# A nanobody against a glutamine amidotransferase domain

The starting design was a nanobody aimed at a glutamine amidotransferase domain-containing protein from a Candidatus Rokubacteria bacterium. Every structure and binding outcome here came from computation, not experiment.

The target: MEVARVGIVGDFDAGYEIHHTSDRALAQLGLRPQWVASSEVSAQRPEERLAGYAGLLIAPASRPYRSIAGVHAAIRFARERGVPLVGT

The starting nanobody: QVQLQESGGGLVQPGGSLRLSCAASGSSIRNYRLGWYRQPPGKQREWVATINSKGEPLYADSVKGRFAISRDNAKNTVYLQMNDLKPEDTAVYYCNAIIGLLESWGQGTQVTVSS

Co-folded model of the target and the binder:
Amino acid sequence: MEVARVGIVGDFDAGYEIHHTSDRALAQLGLRPQWVASSEVSAQRPEERLAGYAGLLIAPASRPYRSIAGVHAAIRFARERGVPLVGT
Amino acid sequence: QVQLQESGGGLVQPGGSLRLSCAASGSSIRNYRLGWYRQPPGKQREWVATINSKGEPLYADSVKGRFAISRDNAKNTVYLQMNDLKPEDTAVYYCNAIIGLLESWGQGTQVTVSS
């Protein structure tokens, strides 16, 4: 068994400390965080990008998300498929 | 900890079918989210299908309507029925099991679709 990947859905902003804190917190817990830009999540087929993650975290926005539809699709995917979801 | 072993790969002609099996040992798969992935030659591993603990499947668009994932909790096995196979389906196929924040991978089985 190995530690599964956790998807951080959001638009990473190097100047936004909360994005760094989110990344560090997951790494400190021994998880494998991977950023998934909101625009990389298909509103119609979120599974194409998200099916491989054991859990998802919705990162807080420093600016409007590149795709709010992508964020909404990630949330629906997690709820409908039983994938753990955390909002910060 | 669950261990996964794939079988059923091989050489098949275009339009043919194969059924892959993934036998699990060491733990019941009942509460796992299970999936199939593939790595085509020279490419990154890509998602093919998943099936959650409720038995609800999802498929990548490239295989929808041709492939079927299923699980048999009593036999501790997950399957991938592959129909209407095409040369682009040539890959090493891996099964995967996720529970909580842990995952396990099988060793892979080769599927080659060639005339």

Numbering is sequential along each chain, without an antibody scheme. The binder's CDR3 lay along the target's N-terminus, where Leu101 and Glu103 paired backbone to backbone with target Ala4 and Glu2. In CDR1, Arg33 hydrogen-bonded to the backbone of target Tyr53 and Ala54. Framework Trp47 rested on the target helix bearing Glu47, Glu48 and Ala51, and CDR2 reached target Arg45 and Arg81.

A script chose the mutations and applied them to the best design so far, which I'll call the template. Mutated residues are always the binder's.

## CDR2 and the surface around target Arg81

We began with tryptophan in place of Thr50, tyrosine for Asn52, lysine for Gly100 and valine for Leu102. Leu102 had rested on target Met1, while the others only grazed the target. This variant was predicted to underperform the template badly, and no reliable pose emerged. Larger side chains may have crowded the interface, but no single mutation could be blamed.

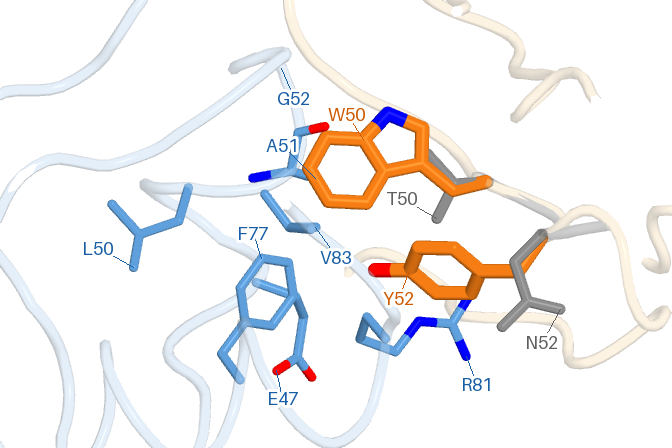
Tyr52 and Trp50, overlaid on the earlier pose near target Ala51, Phe77 and Arg81, with old side chains gray, new ones orange and target residues blue. The close-ups each come from a single predicted structure, whose polar contacts are dashed; only those that persist from model to model count as bonds in the text.

Next came arginine in place of Glu56, whose backbone hydrogen-bonded to target Arg81. Versus the template, this was probably an equally good binder, and it was not adopted. The bond survived the charge reversal, as a backbone bond can, although binder Arg33 lost its bond to target Ala54.

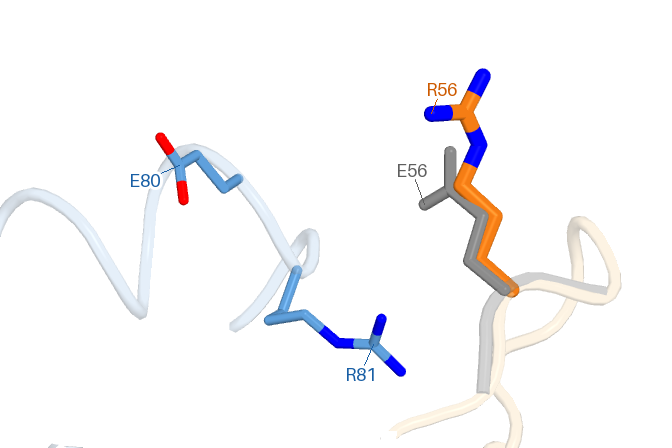
Arginine in place of Glu56, beside target Glu80 and Arg81.

Then we had glutamine in place of Arg33, serine for Thr50, valine for Pro57 and serine for Leu101. Arg33 and Leu101 made the backbone contacts I described, and Leu101 also touched target Leu31; the other two were marginal. The set was predicted to reduce affinity sharply, leaving no dependable pose. Shortening Arg33 and making position 101 polar were both plausible causes.

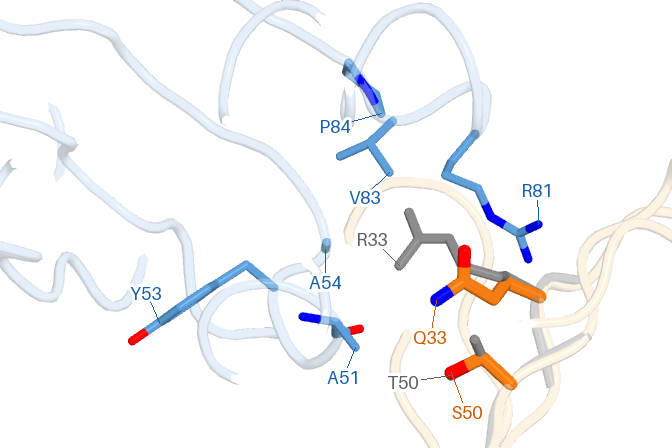
Gln33 and Ser50, overlaid on the earlier pose near target Ala51, Tyr53 and Ala54.

## CDR3 and the target's N-terminus

Consider glutamine in place of Glu103. The glutamate formed a salt bridge with target Arg32, but also sat close to the like charge of target Glu2. The predicted consequence was strengthened binding, and this became the template. Gln103 kept the backbone pairing and added a hydrogen bond to Glu2, while binder Leu102 gained contact with target Val3. Trading repulsion for a hydrogen bond apparently outweighed the lost salt bridge.

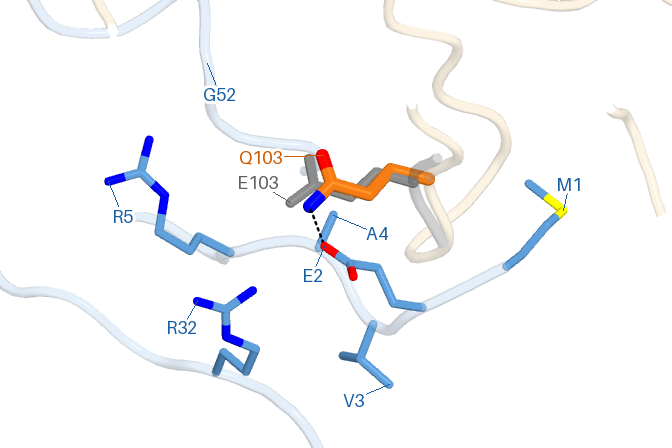
Glutamine in place of Glu103, near target Glu2, Ala4 and Arg32.

We tried histidine in place of Asn52, proline for Gly100, aspartate for Leu102 and glycine for Ser104. Asn52 now leaned on target Arg81, Gly100 skimmed target Ala54, and the other two touched target Met1. Modelled binding dropped steeply, with no trustworthy pose. Aspartate would suit greasy Met1 poorly, and proline could have distorted the loop.

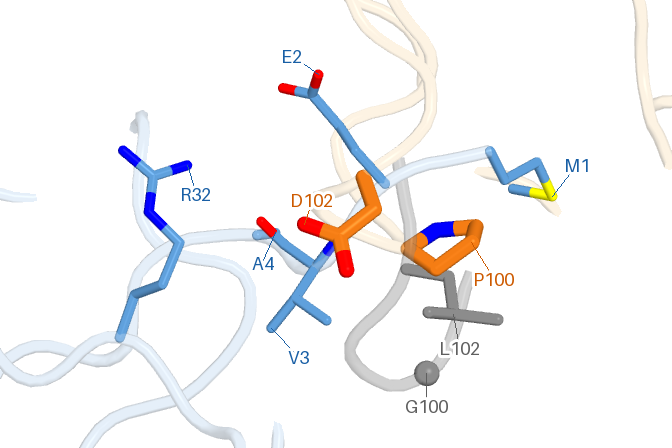
Asp102 and Pro100, overlaid on the earlier pose near target Met1 through Ala4.

Suppose you put glutamine in place of Glu56, leucine for Ile99, glutamate for Leu101 and isoleucine for Leu102. Their partners on the target had been Arg81, Met1 (faintly), Ala4 with Leu31, and Met1 with Val3, respectively. Predicted binding went far down, and the pose was uncertain. The most drastic change, a charge beside hydrophobic target Leu31, was my leading suspect.

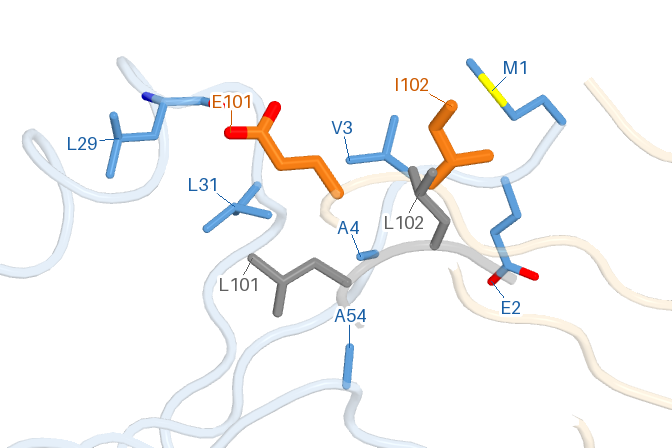
Glu101 and Ile102, near target Met1, Val3, Ala4 and Leu31.

## The central contacts and their flanks

The next variant carried glycine in place of Arg33, phenylalanine for Leu58, glutamate for Leu101 and glycine for Ser104. On the target, these had contacted Tyr53, Glu47 with Arg81, Ala4 with Leu31, and Met1, respectively. It fell far short of the template in predicted binding and could not be placed with confidence. Glycine cannot make arginine's side-chain bonds, and position 101 was again charged, so either could have contributed.

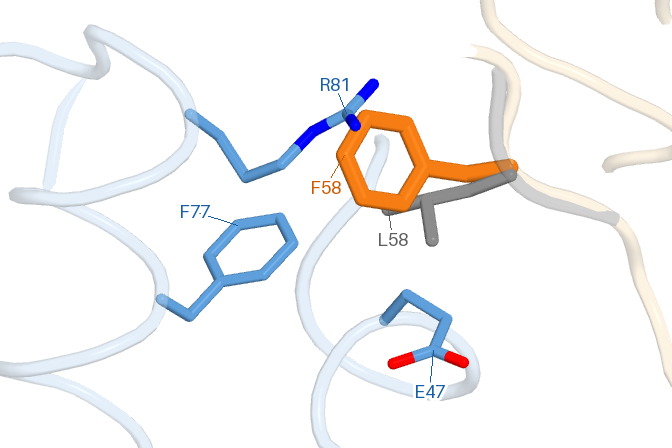
Phe58, overlaid on the earlier pose near target Glu47, Phe77 and Arg81.

Another put aspartate in place of Glu56, Leu58 and Gly100, and serine in place of Leu102. The first two had met target Arg81, with Leu58 also against target Glu47; Gly100 had skimmed target Ala54, and Leu102 had covered target Met1 and Val3. Versus the template, this was probably a much weaker binder, with no convincing pose. Losing both leucines likely cost hydrophobic contact, and Asp58 may have repelled Glu47.

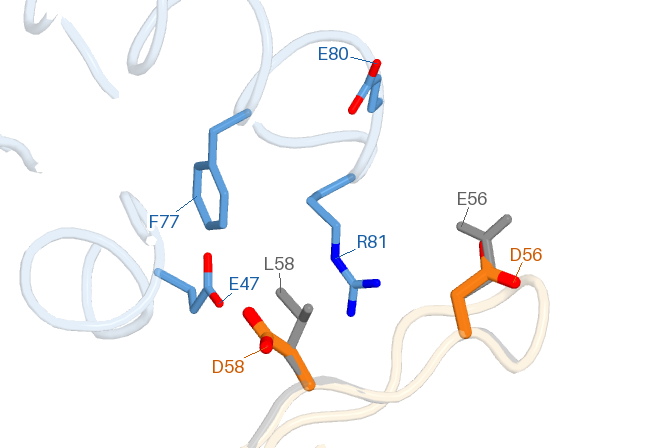
Asp58 and Asp56, overlaid on the earlier pose near target Glu47, Glu80 and Arg81.

We then saw tryptophan in place of Arg33, which bonded to target Tyr53, and threonine in place of Leu101, which touched target Ala4 and Leu31. The pair was predicted to reduce affinity greatly, and the pose was unresolved. Tryptophan may lack arginine's flexible reach, and threonine offers less hydrophobic surface than leucine.

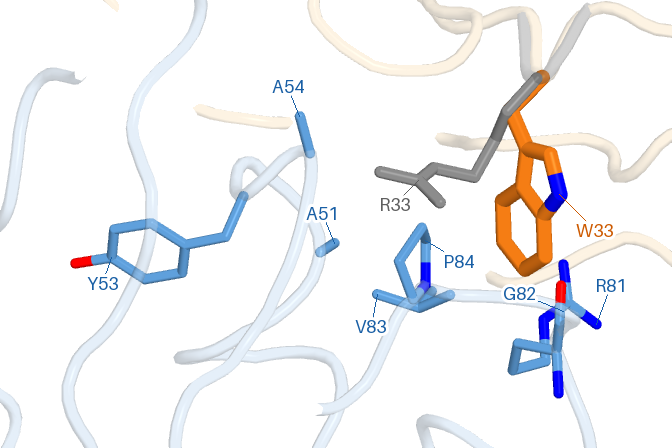
Trp33, overlaid on the earlier pose near target Tyr53, Ala54 and Val83.

Now take phenylalanine in place of Tyr32, which by then only brushed target Met1, and tryptophan in place of Leu101, still against target Ala4 and Leu31. The computed consequence was stronger binding, and both were carried forward. Phe32 settled against Met1. Trp101 kept the backbone bond and spread across target Val6, Leu31, Ala54, Gly55 and Pro84, though binder Trp105 lost a hydrogen bond to target Glu2. Filling that hydrophobic patch probably helped, but neither mutation was tested alone.

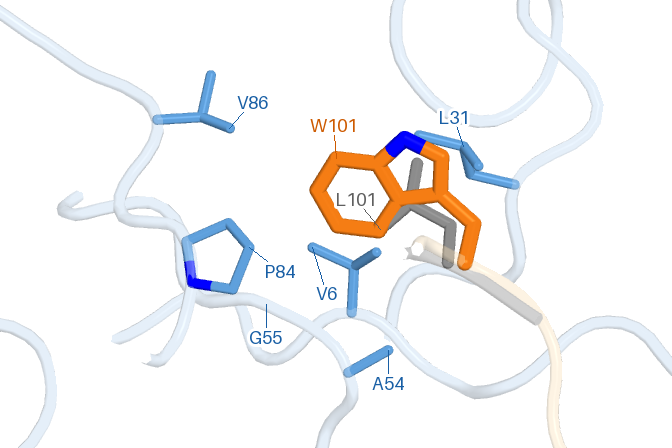
Tryptophan in place of Leu101, among target Val6, Leu31, Ala54, Gly55 and Pro84.

## CDR2 and CDR3 together

We tried aspartate in place of Asn52, leucine for Tyr59, glutamate for Gly100 and isoleucine for Leu102. On the target, these had touched Arg81, Arg45, Ala54 (lightly), and Met1 with Val3, respectively. Binding fell sharply in the model, so the template stayed. Asp52 gained a salt bridge to Arg81, and binder Tyr37 bonded to the backbone of target Ala51 and Gly52. However, Ile102 made no steady contact, and binder Val2 and Phe32 left Met1. The new polar bonds apparently could not repay a loosened grip on the N-terminus.

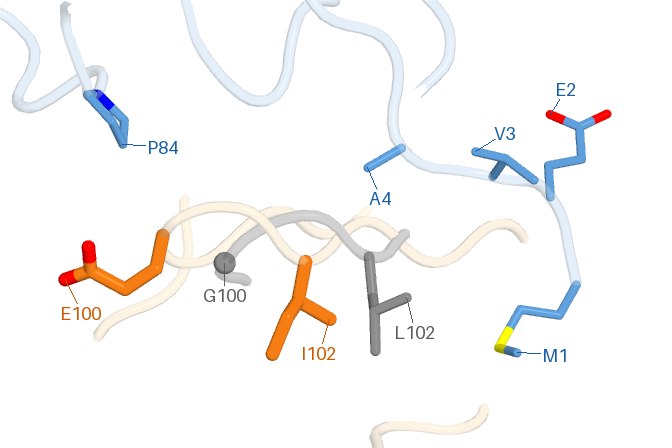
Ile102 and Glu100, with target Met1, Val3, Ala4 and Pro84.

Suppose instead you put serine in place of Gly55, isoleucine for Leu58, glutamate for Tyr59 and phenylalanine for Trp101. Gly55 had no steady contact, Leu58 met target Glu47 and Arg81, Tyr59's backbone bonded to target Arg45, and Trp101 covered the hydrophobic patch. Predicted binding went up, and all four entered the template. The first three positions behaved as before, while Phe101 kept target Ala4, Val6, Leu31 and Ala54 but gave up target Gly55 and Pro84. The contacts did not explain the gain, though Glu59's charge may have suited nearby Arg45.

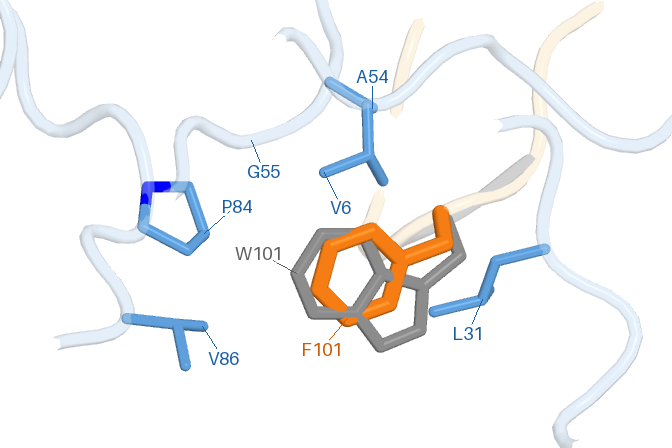
Phenylalanine in place of Trp101, near target Val6, Leu31 and Ala54.

## Around target Met1 and Ala54

The next variant carried methionine in place of Phe32, glutamate for Pro57, arginine for Leu102 and tyrosine for Ser104. Pro57 had grazed target Arg81, and the rest had touched target Met1. It was predicted to underperform the template by a wide margin. Arg102 and Tyr104 still reached Met1, but binder Met32 and Val2 did not, and position 102 lost target Val3. Glu57's backbone took over the Arg81 bond from binder Glu56. Thinner packing around the N-terminus was again a likely cost.

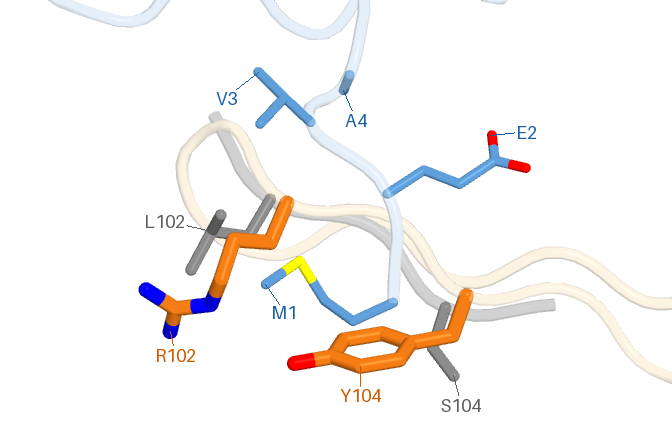
Arg102 and Tyr104, beside target Met1 through Ala4.

Then came asparagine in place of Phe32, leucine for Arg33, aspartate for Pro57 and phenylalanine for Ile99. Phe32 had rested on target Met1, Arg33 had engaged target Tyr53, Ala54 and Val83, and the others were peripheral. Versus the template, this was probably a far weaker binder, without a credible pose. Leucine cannot donate side-chain hydrogen bonds, which may have mattered most.

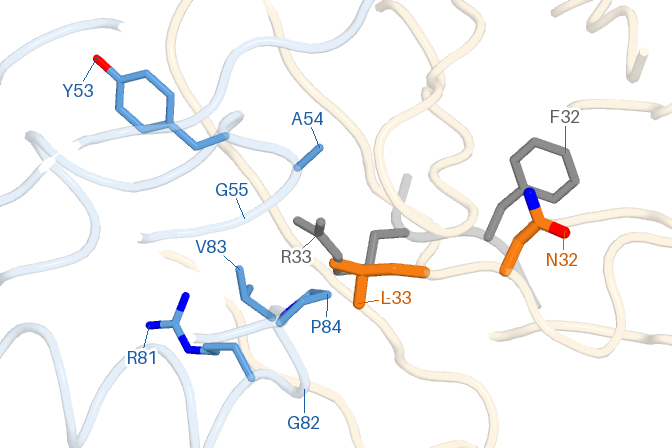
Leu33 and Asn32, near target Tyr53, Ala54 and Val83.

Within CDR3, we had tyrosine in place of Gly100, proline for Phe101, phenylalanine for Leu102 and arginine for Gln103. This stretch skimmed target Ala54, covered the hydrophobic patch and paired with the target's N-terminus. The set was predicted to reduce affinity severely, and no firm pose was found. Proline lacks both an aromatic ring and a backbone NH, so it could have spoiled packing and pairing together.

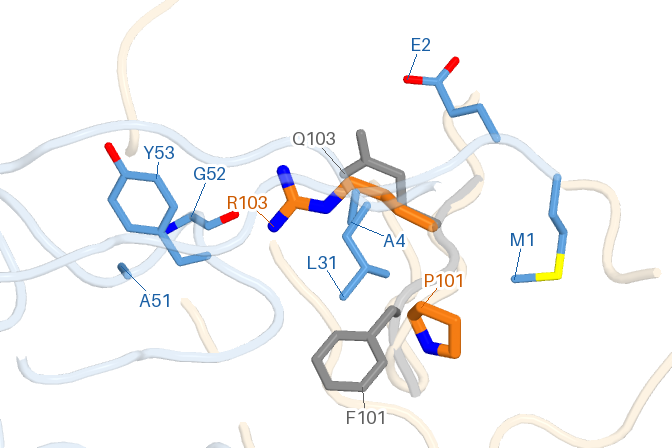
Arg103 and Pro101, overlaid on the earlier pose near target Glu2, Ala4 and Leu31.

## From target Arg81 to the N-terminus

We returned to the backbone bond with target Arg81, with tyrosine in place of Glu56. The predicted consequence was weakened binding. Tyr56 kept the bond and added packing against Arg81, while binder Arg33 lost its bond to target Ala54. That loss had also accompanied arginine at position 56 with no apparent penalty, so the contacts left this result unexplained.

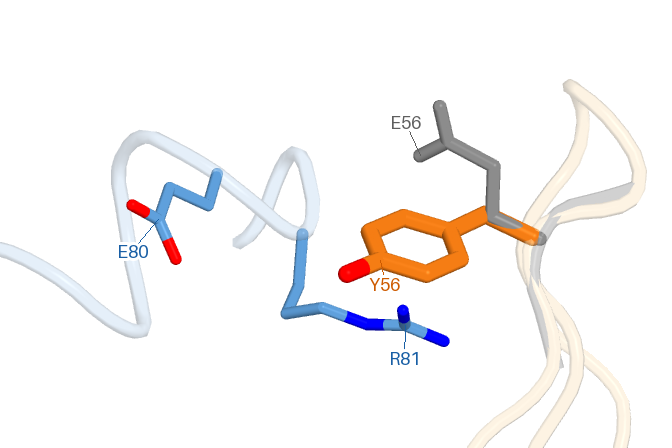
Tyrosine in place of Glu56, beside target Glu80 and Arg81.

We tried leucine in place of Ile58, tyrosine for Glu59 and leucine for Phe101, all starting residues, with threonine for Gln103. These positions had met target Glu47 and Arg81, Arg45, the hydrophobic patch, and Glu2 with Ala4, respectively. Modelled binding dropped. The backbone bonds held, but Leu101 missed target Val6 and Ala54, and Thr103 lacked the extra hydrogen bond to Glu2. Both side chains were probably too short.

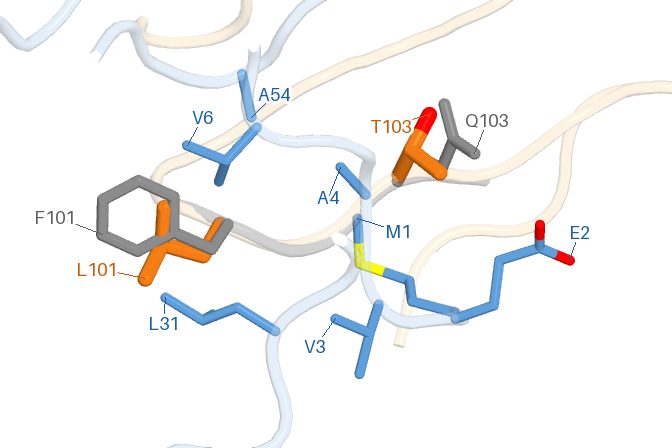
Leu101 and Thr103, near target Glu2, Ala4, Val6, Leu31 and Ala54.

Suppose you put valine in place of Ile51, which grazed target Arg81, and threonine in place of Ser104, which touched target Met1. Predicted binding stayed about level, and the template was kept. Both contacts persisted, and binder Ile99 moved against Met1. These conservative changes seemed to disturb little.

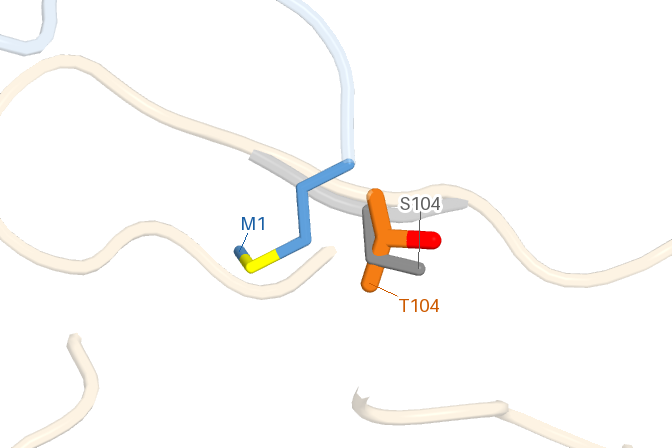
Threonine in place of Ser104, beside target Met1.

Valine in place of Ile51 was also paired with serine in place of Gly100, which skimmed target Ala54. This variant roughly matched the template in predicted binding and was not adopted. Both positions stayed marginal, suggesting room for a small side chain at position 100.

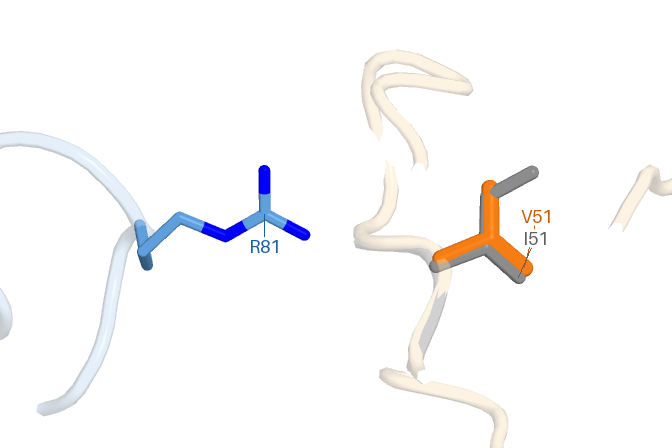
Valine in place of Ile51, near target Arg81.

## The whole interface

The best design overall: QVQLQESGGGLVQPGGSLRLSCAASGSSIRNFRLGWYRQPPGKQREWVATINSKSEPIEADSVKGRFAISRDNAKNTVYLQMNDLKPEDTAVYYCNAIIGFLQSWGQGTQVTVSS

It differed from the start by Phe32, Ser55, Ile58, Glu59, Phe101 and Gln103. It was predicted to bind far better, and its modelled interface was confident.

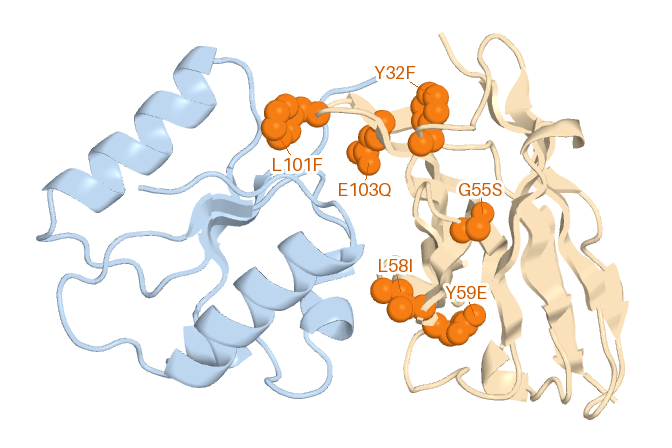
The final complex, with the target pale blue, the binder pale orange and the changed side chains as orange spheres.

So what did this target want? The predictions favored a CDR3 paired with the backbone of target Glu2 and Ala4. They favored neutral, hydrogen-bonding glutamine at binder position 103, and an aromatic ring at 101 against target Val6, Leu31 and Ala54. They also favored keeping Leu102 and Phe32 around target Met1, and Arg33 on the backbone of target Tyr53 and Ala54. Every variant replacing Arg33 or Leu102 fared far worse, though always alongside other mutations. On the other flank, the favored designs kept Trp47 and an aliphatic residue at 58 against target Glu47, with CDR2 backbone bonds to target Arg45 and Arg81.

The predictions argued against glutamate at 103, tyrosine at 56 and, less cleanly, polar residues or proline at 101 and anything larger than serine at 100. They also suggested that a new salt bridge was a poor trade for hydrophobic packing on the target's N-terminus.